Researcher: The target is a DUF1569 domain-containing protein from Chitinophaga: MIALFPLSQPATLAAVLEKLQPDTTPAWGRMNAQQMIEHLDGIVRHSASDEGTEILSPEETLPKLRRWLETDKPLPKDFMNPVYKDRPPAHPDLETAIRSLHEGLAHFHQVYDLHPEHTSPHPVFGYLDYEGWLRFHQKHFRHHLTQFGLLEE

The starting binder is a nanobody: QVQLQESGGGLVQPGGSLRLSCAASGFTIEDSLMYWVRQAPGEGREWVSVISVLLGKTYYADSVKGRFTIARDNVKNTLYLLMDSLKSDDTAVYYCAAFLQEGYGLRYIFHWGQGTQVTVSS

The predicted pose of the binder on its target:
Amino acid sequence: MIALFPLSQPATLAAVLEKLQPDTTPAWGRMNAQQMIEHLDGIVRHSASDEGTEILSPEETLPKLRRWLETDKPLPKDFMNPVYKDRPPAHPDLETAIRSLHEGLAHFHQVYDLHPEHTSPHPVFGYLDYEGWLRFHQKHFRHHLTQFGLLEE
Amino acid sequence: QVQLQESGGGLVQPGGSLRLSCAASGFTIEDSLMYWVRQAPGEGREWVSVISVLLGKTYYADSVKGRFTIARDNVKNTLYLLMDSLKSDDTAVYYCAAFLQEGYGLRYIFHWGQGTQVTVSS
Repeated sequence: MIALFPLSQPATLAAVLEKLQPDTTPAWGRMNAQQMIEHLDGIVRHSASDEGTEILSPEETLPKLRRWLETDKPLPKDFMNPVYKDRPPAHPDLETAIRSLHEGLAHFHQVYDLHPEHTSPHPVFGYLDYEGWLRFHQKHFRHHLTQFGLLEE
Repeated sequence: QVQLQESGGGLVQPGGSLRLSCAASGFTIEDSLMYWVRQAPGEGREWVSVISVLLGKTYYADSVKGRFTIARDNVKNTLYLLMDSLKSDDTAVYYCAAFLQEGYGLRYIFHWGQGTQVTVSS
């Protein structure tokens, strides 16, 4: 069992994604494979950007939510609960979307290498630094890779 | 389709009690951040209470701590607000809200119910 999905080594993700096909279906939820990859990529790129987002958790709950991130607990299935989709794909095919995800992760690591004090907001957890975002991404990747049958539960 | 429907509001005397209910469909409240928020006449919205598995339990605004209890029935997918020792200052429309992802990415928004009126007066 993998408690968190390691993102420090690109080859680990590449090996897992070799099994993903455009018609691979999820065990729950309504995303197709490419939508799932683009979902991960978008959040990775946001975490490395200067773009803000509104933080909707009450301020006094943020310390406890951040401590939860430091645990090895998986994301609940409905935590990242998309209520609908209405967007066309951003990429022409799954292979191109996966290439973009690898580039997004490389960019994420590079931004925080160059700017180790950088923070950016998560709507639930508030402002996170590199360690906070890395832990979130590792839970988030485990969540969706398991959703699509690419990791054992 | 996400839907939230509040009920249980009404007119009550100071010191009285009410139980508000919020029936949810289209998502599972057990794993979600669920809120009670109120809005008094002429005022902005004020969060009242929040419950979530991530928080491990419940949180309350100082103005209601010790008097209000948030609870959920995961079988009925229903959120409750148990209000005791009501004061005139508690008069407001009470909304149930869920903080959910919209689409893909980090576009999170509150989904709101229609609200239920609570009036505390003699």

What does the site look like?

Modeller: Much of it is loop, including target Leu56 to Pro58, Pro76 to Arg87 and His122 to Val124, with helical residues such as Ile43, Leu65, Trp68 and Phe79 among and beside them. Numbering is sequential along each chain, without an antibody scheme. Every structure and outcome here is a computational prediction, and none comes from an assay.

Researcher: The first round combines Phe27→Leu in CDR1 with Phe99→Leu in CDR3. What happens?

Modeller: The modelled interface improves greatly, making this the current lead. Binder Leu99 still rests against target Leu56 but gives up Pro123 and Val124, while position 27 stays peripheral. The binder shifts, losing several hydrogen bonds and bringing its Tyr104 against target Tyr84. Smaller side chains may let it settle better, though neither mutation can be credited alone.

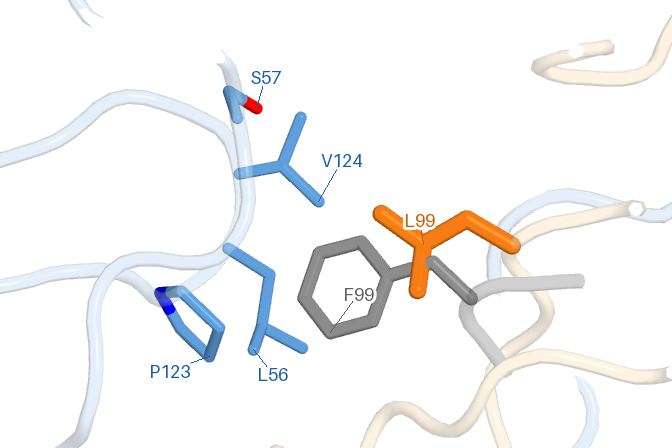
Phe99→Leu, with the old side chain gray, the new one orange, and target Leu56, Ser57, Pro123 and Val124 blue. Only one of the repeated predictions is pictured each time, with dashes for its possible hydrogen bonds; a bond that most other predictions lack is treated as absent in the text.

Researcher: What about Leu54→Asp in CDR2?

Modeller: The modelled interface deteriorates sharply. Binder Leu54 sits against target Leu65, Trp68, Pro76 and Phe79, whereas the aspartate variant cannot be placed reliably. Burying a charge in that hydrophobic patch is probably costly.

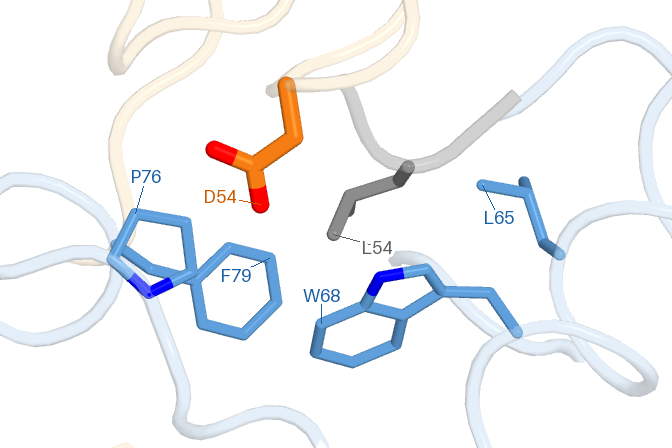
Leu54→Asp overlaid on the earlier pose, with target Leu65, Trp68, Pro76 and Phe79.

Researcher: And Gly56→Glu with Thr58→Pro, both in CDR2?

Modeller: Together they improve the modelled interface and join the current lead. Neither position touches the target consistently, before or after. Elsewhere, binder Phe110 gains contact with target Leu56 while other contacts lapse, so the cause is unclear.

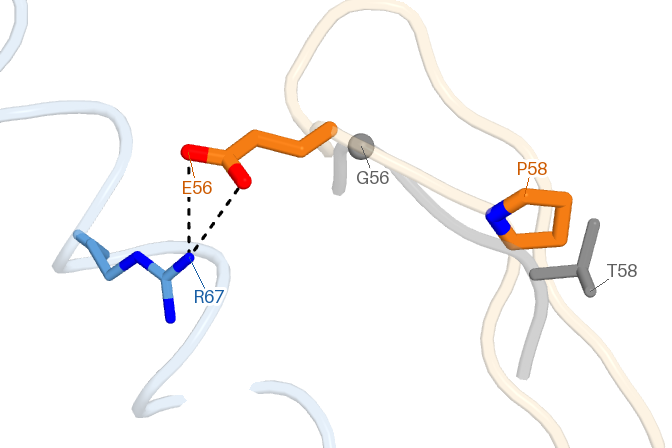
Gly56→Glu and Thr58→Pro, shown with target Arg67.

Researcher: How does Gly103→Thr in CDR3 fare?

Modeller: It brings a large deterioration in the modelled interface. Binder Gly103 forms a backbone-to-backbone hydrogen bond with target Val83. Threonine instead bonds through its backbone to target His39 and leans on Met80 and Tyr84. The pose moves, and binder Gly105 loses its bond to target Tyr84, suggesting that a side chain at 103 disturbs the loop's fit.

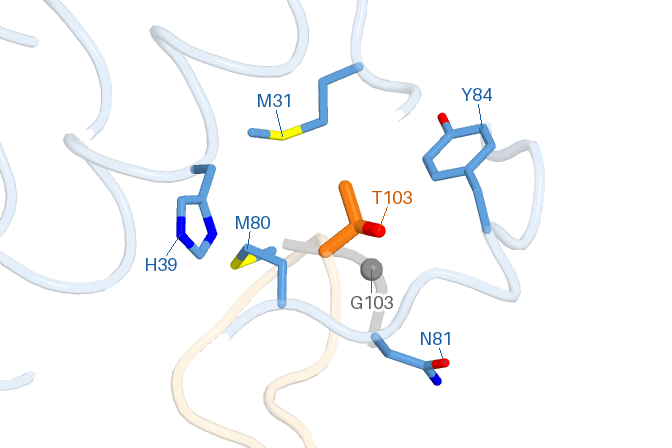
Gly103→Thr, with the old binder overlaid on the new pose, near target His39, Met80 and Tyr84.

Researcher: What comes of Leu33→Ala in CDR1 with Tyr108→Trp in CDR3?

Modeller: The modelled interface is essentially unchanged, so the current lead stays. Tryptophan keeps the tyrosine's contacts with target Phe79, Pro123 and Val124 and adds Met80 and His122, but drops the hydrogen bond to Phe79's backbone. Binder Ala33 only grazes target Phe79, where leucine packed. Gains and losses may cancel.

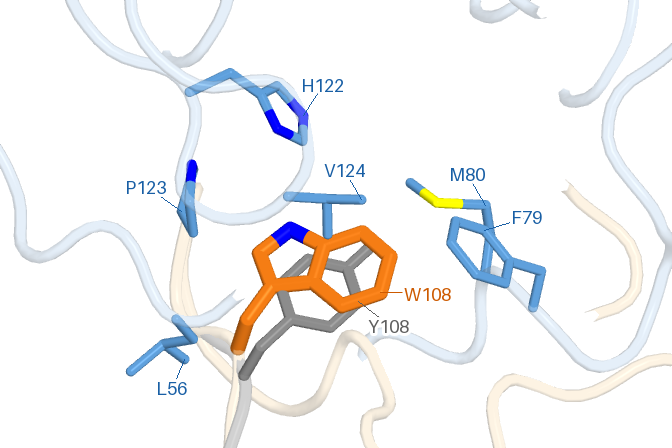
Tyr108→Trp among target Phe79, Met80, His122, Pro123 and Val124.

Researcher: And Met34→Val in CDR1 with Tyr108→Arg?

Modeller: Here the modelled interface deteriorates severely. Of the tyrosine's target partners, arginine retains only Pro123, and the pose shifts. Losing an aromatic ring on this nonpolar surface is the likely cause, although binder position 34, which has no steady contact either way, could matter indirectly.

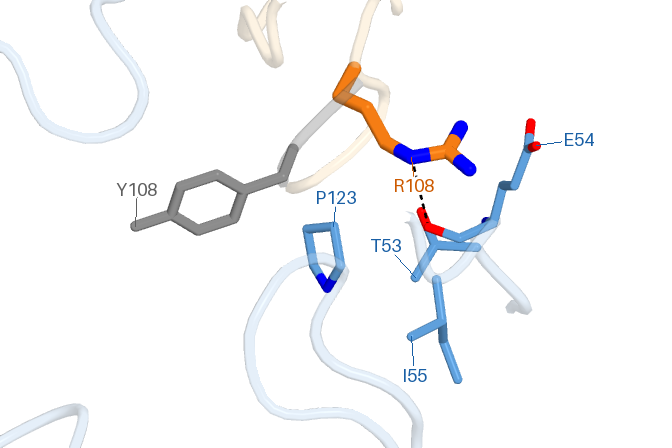
Tyr108→Arg, with the old binder overlaid on the new pose, near target Thr53, Glu54, Ile55 and Pro123.

Researcher: Suppose Tyr108→Trp is paired with Gln101→Ala, also in CDR3?

Modeller: The modelled interface holds about level, and neither mutation is kept. Tryptophan again spreads onto target Met80 and His122, while binder Ala101 keeps target Met80 but lets go of Pro82. Position 108 seems to tolerate a larger aromatic, even without tyrosine's hydrogen bond.

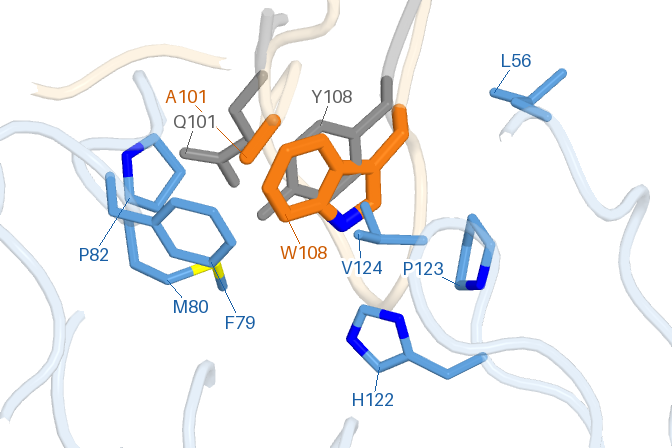
Tyr108→Trp and Gln101→Ala, with target Phe79, Met80, Pro82, His122 and Pro123.

Researcher: What does Ile109→Thr in CDR3 do?

Modeller: It leaves the modelled interface much as it was, and the current lead stands. Isoleucine only brushes target Leu56 and threonine makes no lasting contact, so there is apparently little packing to lose.

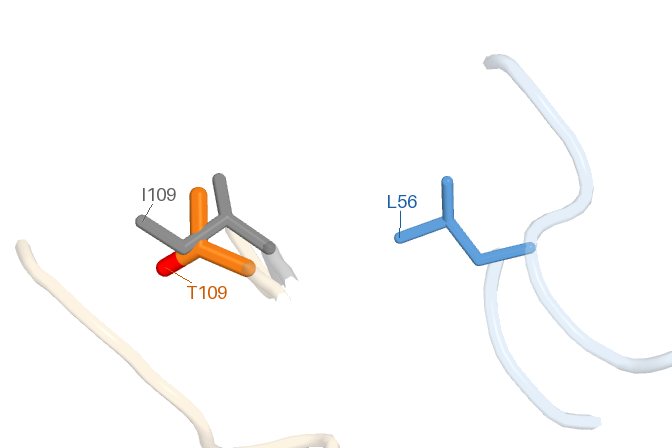
Ile109→Thr, shown with target Leu56.

Researcher: How about Gly103→Val and Gly105→Thr in the same loop?

Modeller: The modelled interface deteriorates greatly. Binder Val103 preserves the backbone bond to target Val83 and meets Met31 and Tyr84. However, binder Thr105 loses the glycine's bond to target Tyr84, and binder Tyr108 loses its bond to target Phe79. The loop probably needs glycine's small size or backbone freedom, though this round cannot apportion the blame.

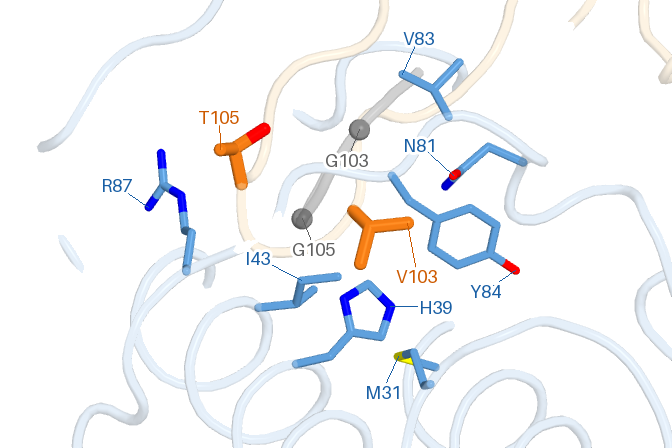
Gly103→Val and Gly105→Thr, with target Met31, Val83, Tyr84 and Arg87.

Researcher: What follows from Leu99→Ile with Tyr104→Thr, both in CDR3?

Modeller: The modelled interface deteriorates. Isoleucine lies against target Leu56 as leucine does. Binder Tyr104, though, packs against target Tyr84 and Arg87 and hydrogen-bonds to that arginine, while the short threonine makes only glancing contacts. That loss of reach is the likelier explanation.

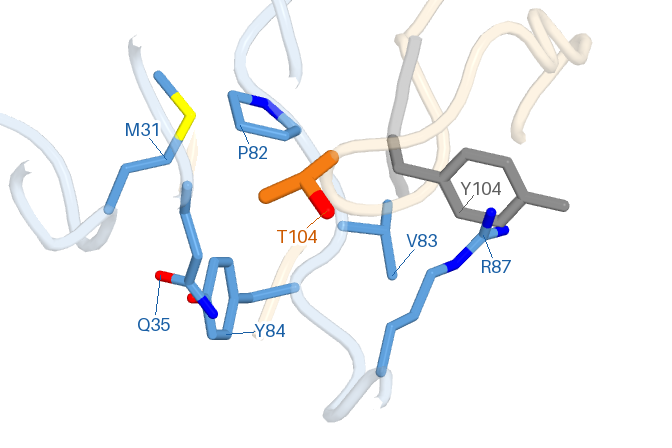
Tyr104→Thr near target Met31, Gln35, Tyr84 and Arg87.

Researcher: And the CDR3 pair Leu106→Glu and Phe110→Tyr?

Modeller: With these, the modelled interface deteriorates. Binder Glu106 forms a salt bridge with target Arg87, and binder Tyr110 adds a hydrogen bond to the backbone of target Leu56. But the leucine's packing against target Ile43, His122 and Pro123 disappears, and the new polar bonds apparently cannot make up for it.

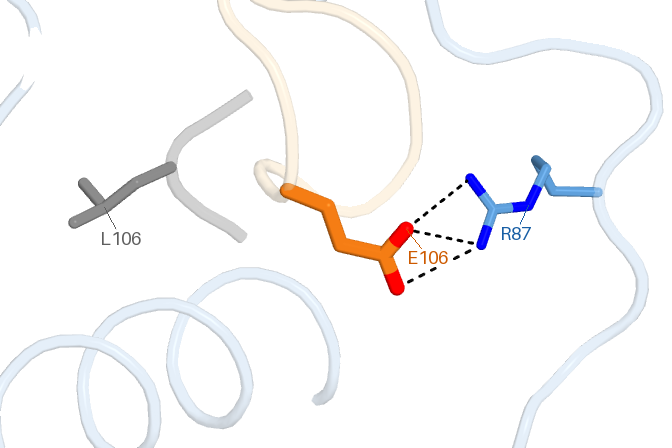
Leu106→Glu, with the old binder overlaid on the new pose, beside target Arg87.

Researcher: What is the result of Leu54→Glu in CDR2 with Tyr104→Trp in CDR3?

Modeller: A deterioration of the modelled interface. Binder Glu54 still reaches target Leu65, Trp68 and Phe79, but not Pro76 or Phe125, which leucine touches in the current lead. Binder Trp104 stays against target Tyr84 and Arg87 without the hydrogen bond. Either the charge among hydrophobic residues or the missing bond could be responsible.

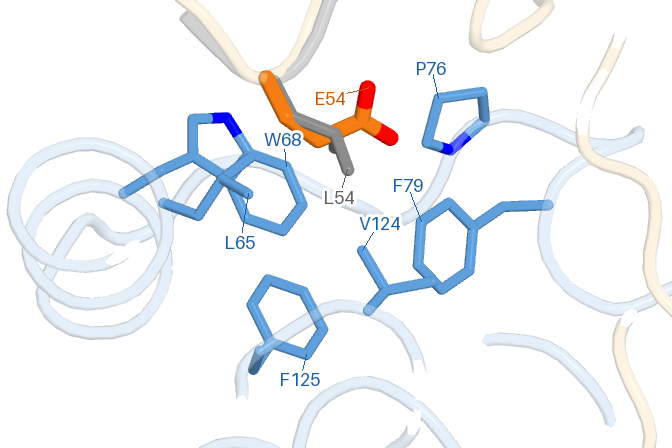
Leu54→Glu among target Leu65, Trp68, Pro76, Phe79 and Phe125.

Researcher: How does Ile109→Lys in CDR3 turn out?

Modeller: The modelled interface improves, and lysine enters the current lead. Like isoleucine, it merely skims target Leu56, while binder Leu54 loses contact with target Leu65 and Pro76. The gain belongs to this mutation, but the contacts do not explain it.

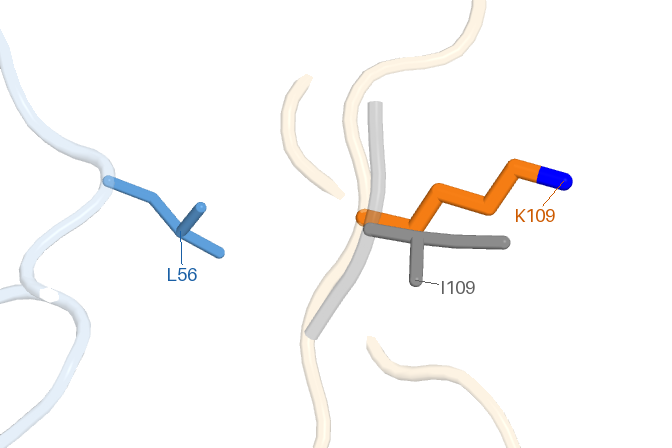
Ile109→Lys, shown with target Leu56.

Researcher: What about Leu106→Phe with Tyr108→Phe, in the same loop?

Modeller: The modelled interface deteriorates with this pair. Binder Phe106 adds target His46 and Phe136 to the leucine's contacts, and binder Phe108 adds target Met80 but cannot hydrogen-bond to Phe79. Binder Tyr104 and Gly105 also lose their bonds to target Arg87 and Tyr84. Extra bulk at 106 may nudge the loop out of position.

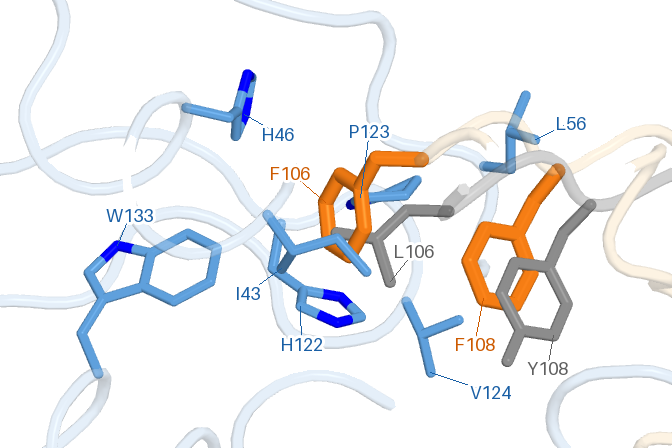
Leu106→Phe and Tyr108→Phe, with target Ile43, His46, His122, Pro123 and Trp133.

Researcher: And Tyr35→Trp in CDR1 with Glu56→Trp in CDR2?

Modeller: The modelled interface deteriorates steeply. Binder Trp35 keeps target Pro58 and adds Thr61. In the current lead, binder Glu56 now forms a salt bridge with target Arg67, whereas tryptophan there finds no steady partner. The lost bridge, crowding at position 35, or both may account for the result.

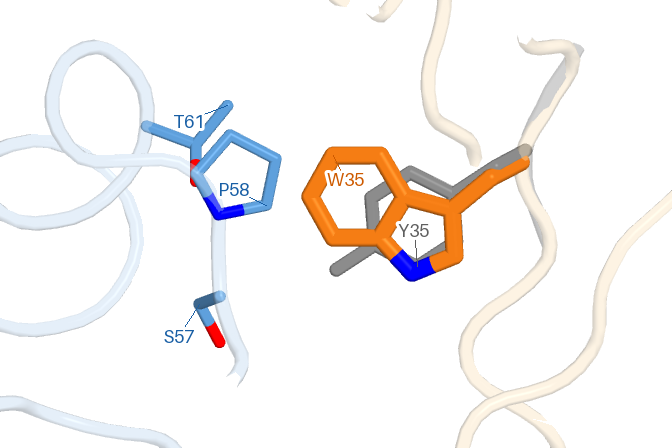
Tyr35→Trp beside target Ser57, Pro58 and Thr61.

Researcher: Which design comes out best overall?

Modeller: The one carrying Phe27→Leu, Gly56→Glu, Thr58→Pro, Phe99→Leu and Ile109→Lys. Its modelled interface is greatly improved over the start and is predicted with confidence.

Its sequence is: QVQLQESGGGLVQPGGSLRLSCAASGLTIEDSLMYWVRQAPGEGREWVSVISVLLEKPYYADSVKGRFTIARDNVKNTLYLLMDSLKSDDTAVYYCAALLQEGYGLRYKFHWGQGTQVTVSS

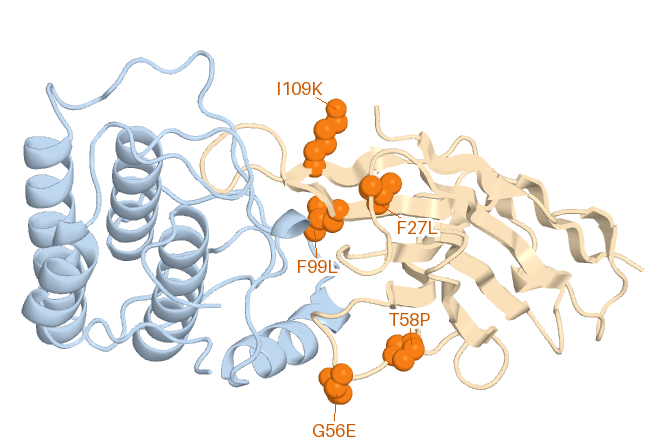
The whole final complex, with the target pale blue, the binder pale orange and side chains that differ from the start as orange spheres.

Researcher: So what does this target want from a binder?

Modeller: The predictions favor hydrophobic anchors and a closely fitted CDR3. Leucine suits binder position 54, against target Trp68 and Phe79, and binder position 106, against target Ile43, His122, Pro123 and Trp133. Binder position 108 takes tyrosine or tryptophan over target Phe79, Pro123 and Val124, while binder Leu99 and Phe110 cover target Leu56.

They also favor glycines at binder positions 103 and 105, whose backbones bond to target Val83 and Tyr84, with a tyrosine between them that both packs and hydrogen-bonds against target Arg87. Elsewhere in the favored design, binder Tyr35 rests on target Pro58, binder Glu56 pairs with target Arg67, and binder Lys109 helps for no evident reason.

The changes to avoid are acidic residues at binder positions 54 and 106, arginine at 108, branched side chains in place of the CDR3 glycines, a short residue at 104, and tryptophans at 35 and 56 together. Most of those warnings rest on paired mutations, with only Leu54→Asp and Gly103→Thr isolated. Added contacts alone do not ensure stronger predicted binding, particularly when they displace existing ones.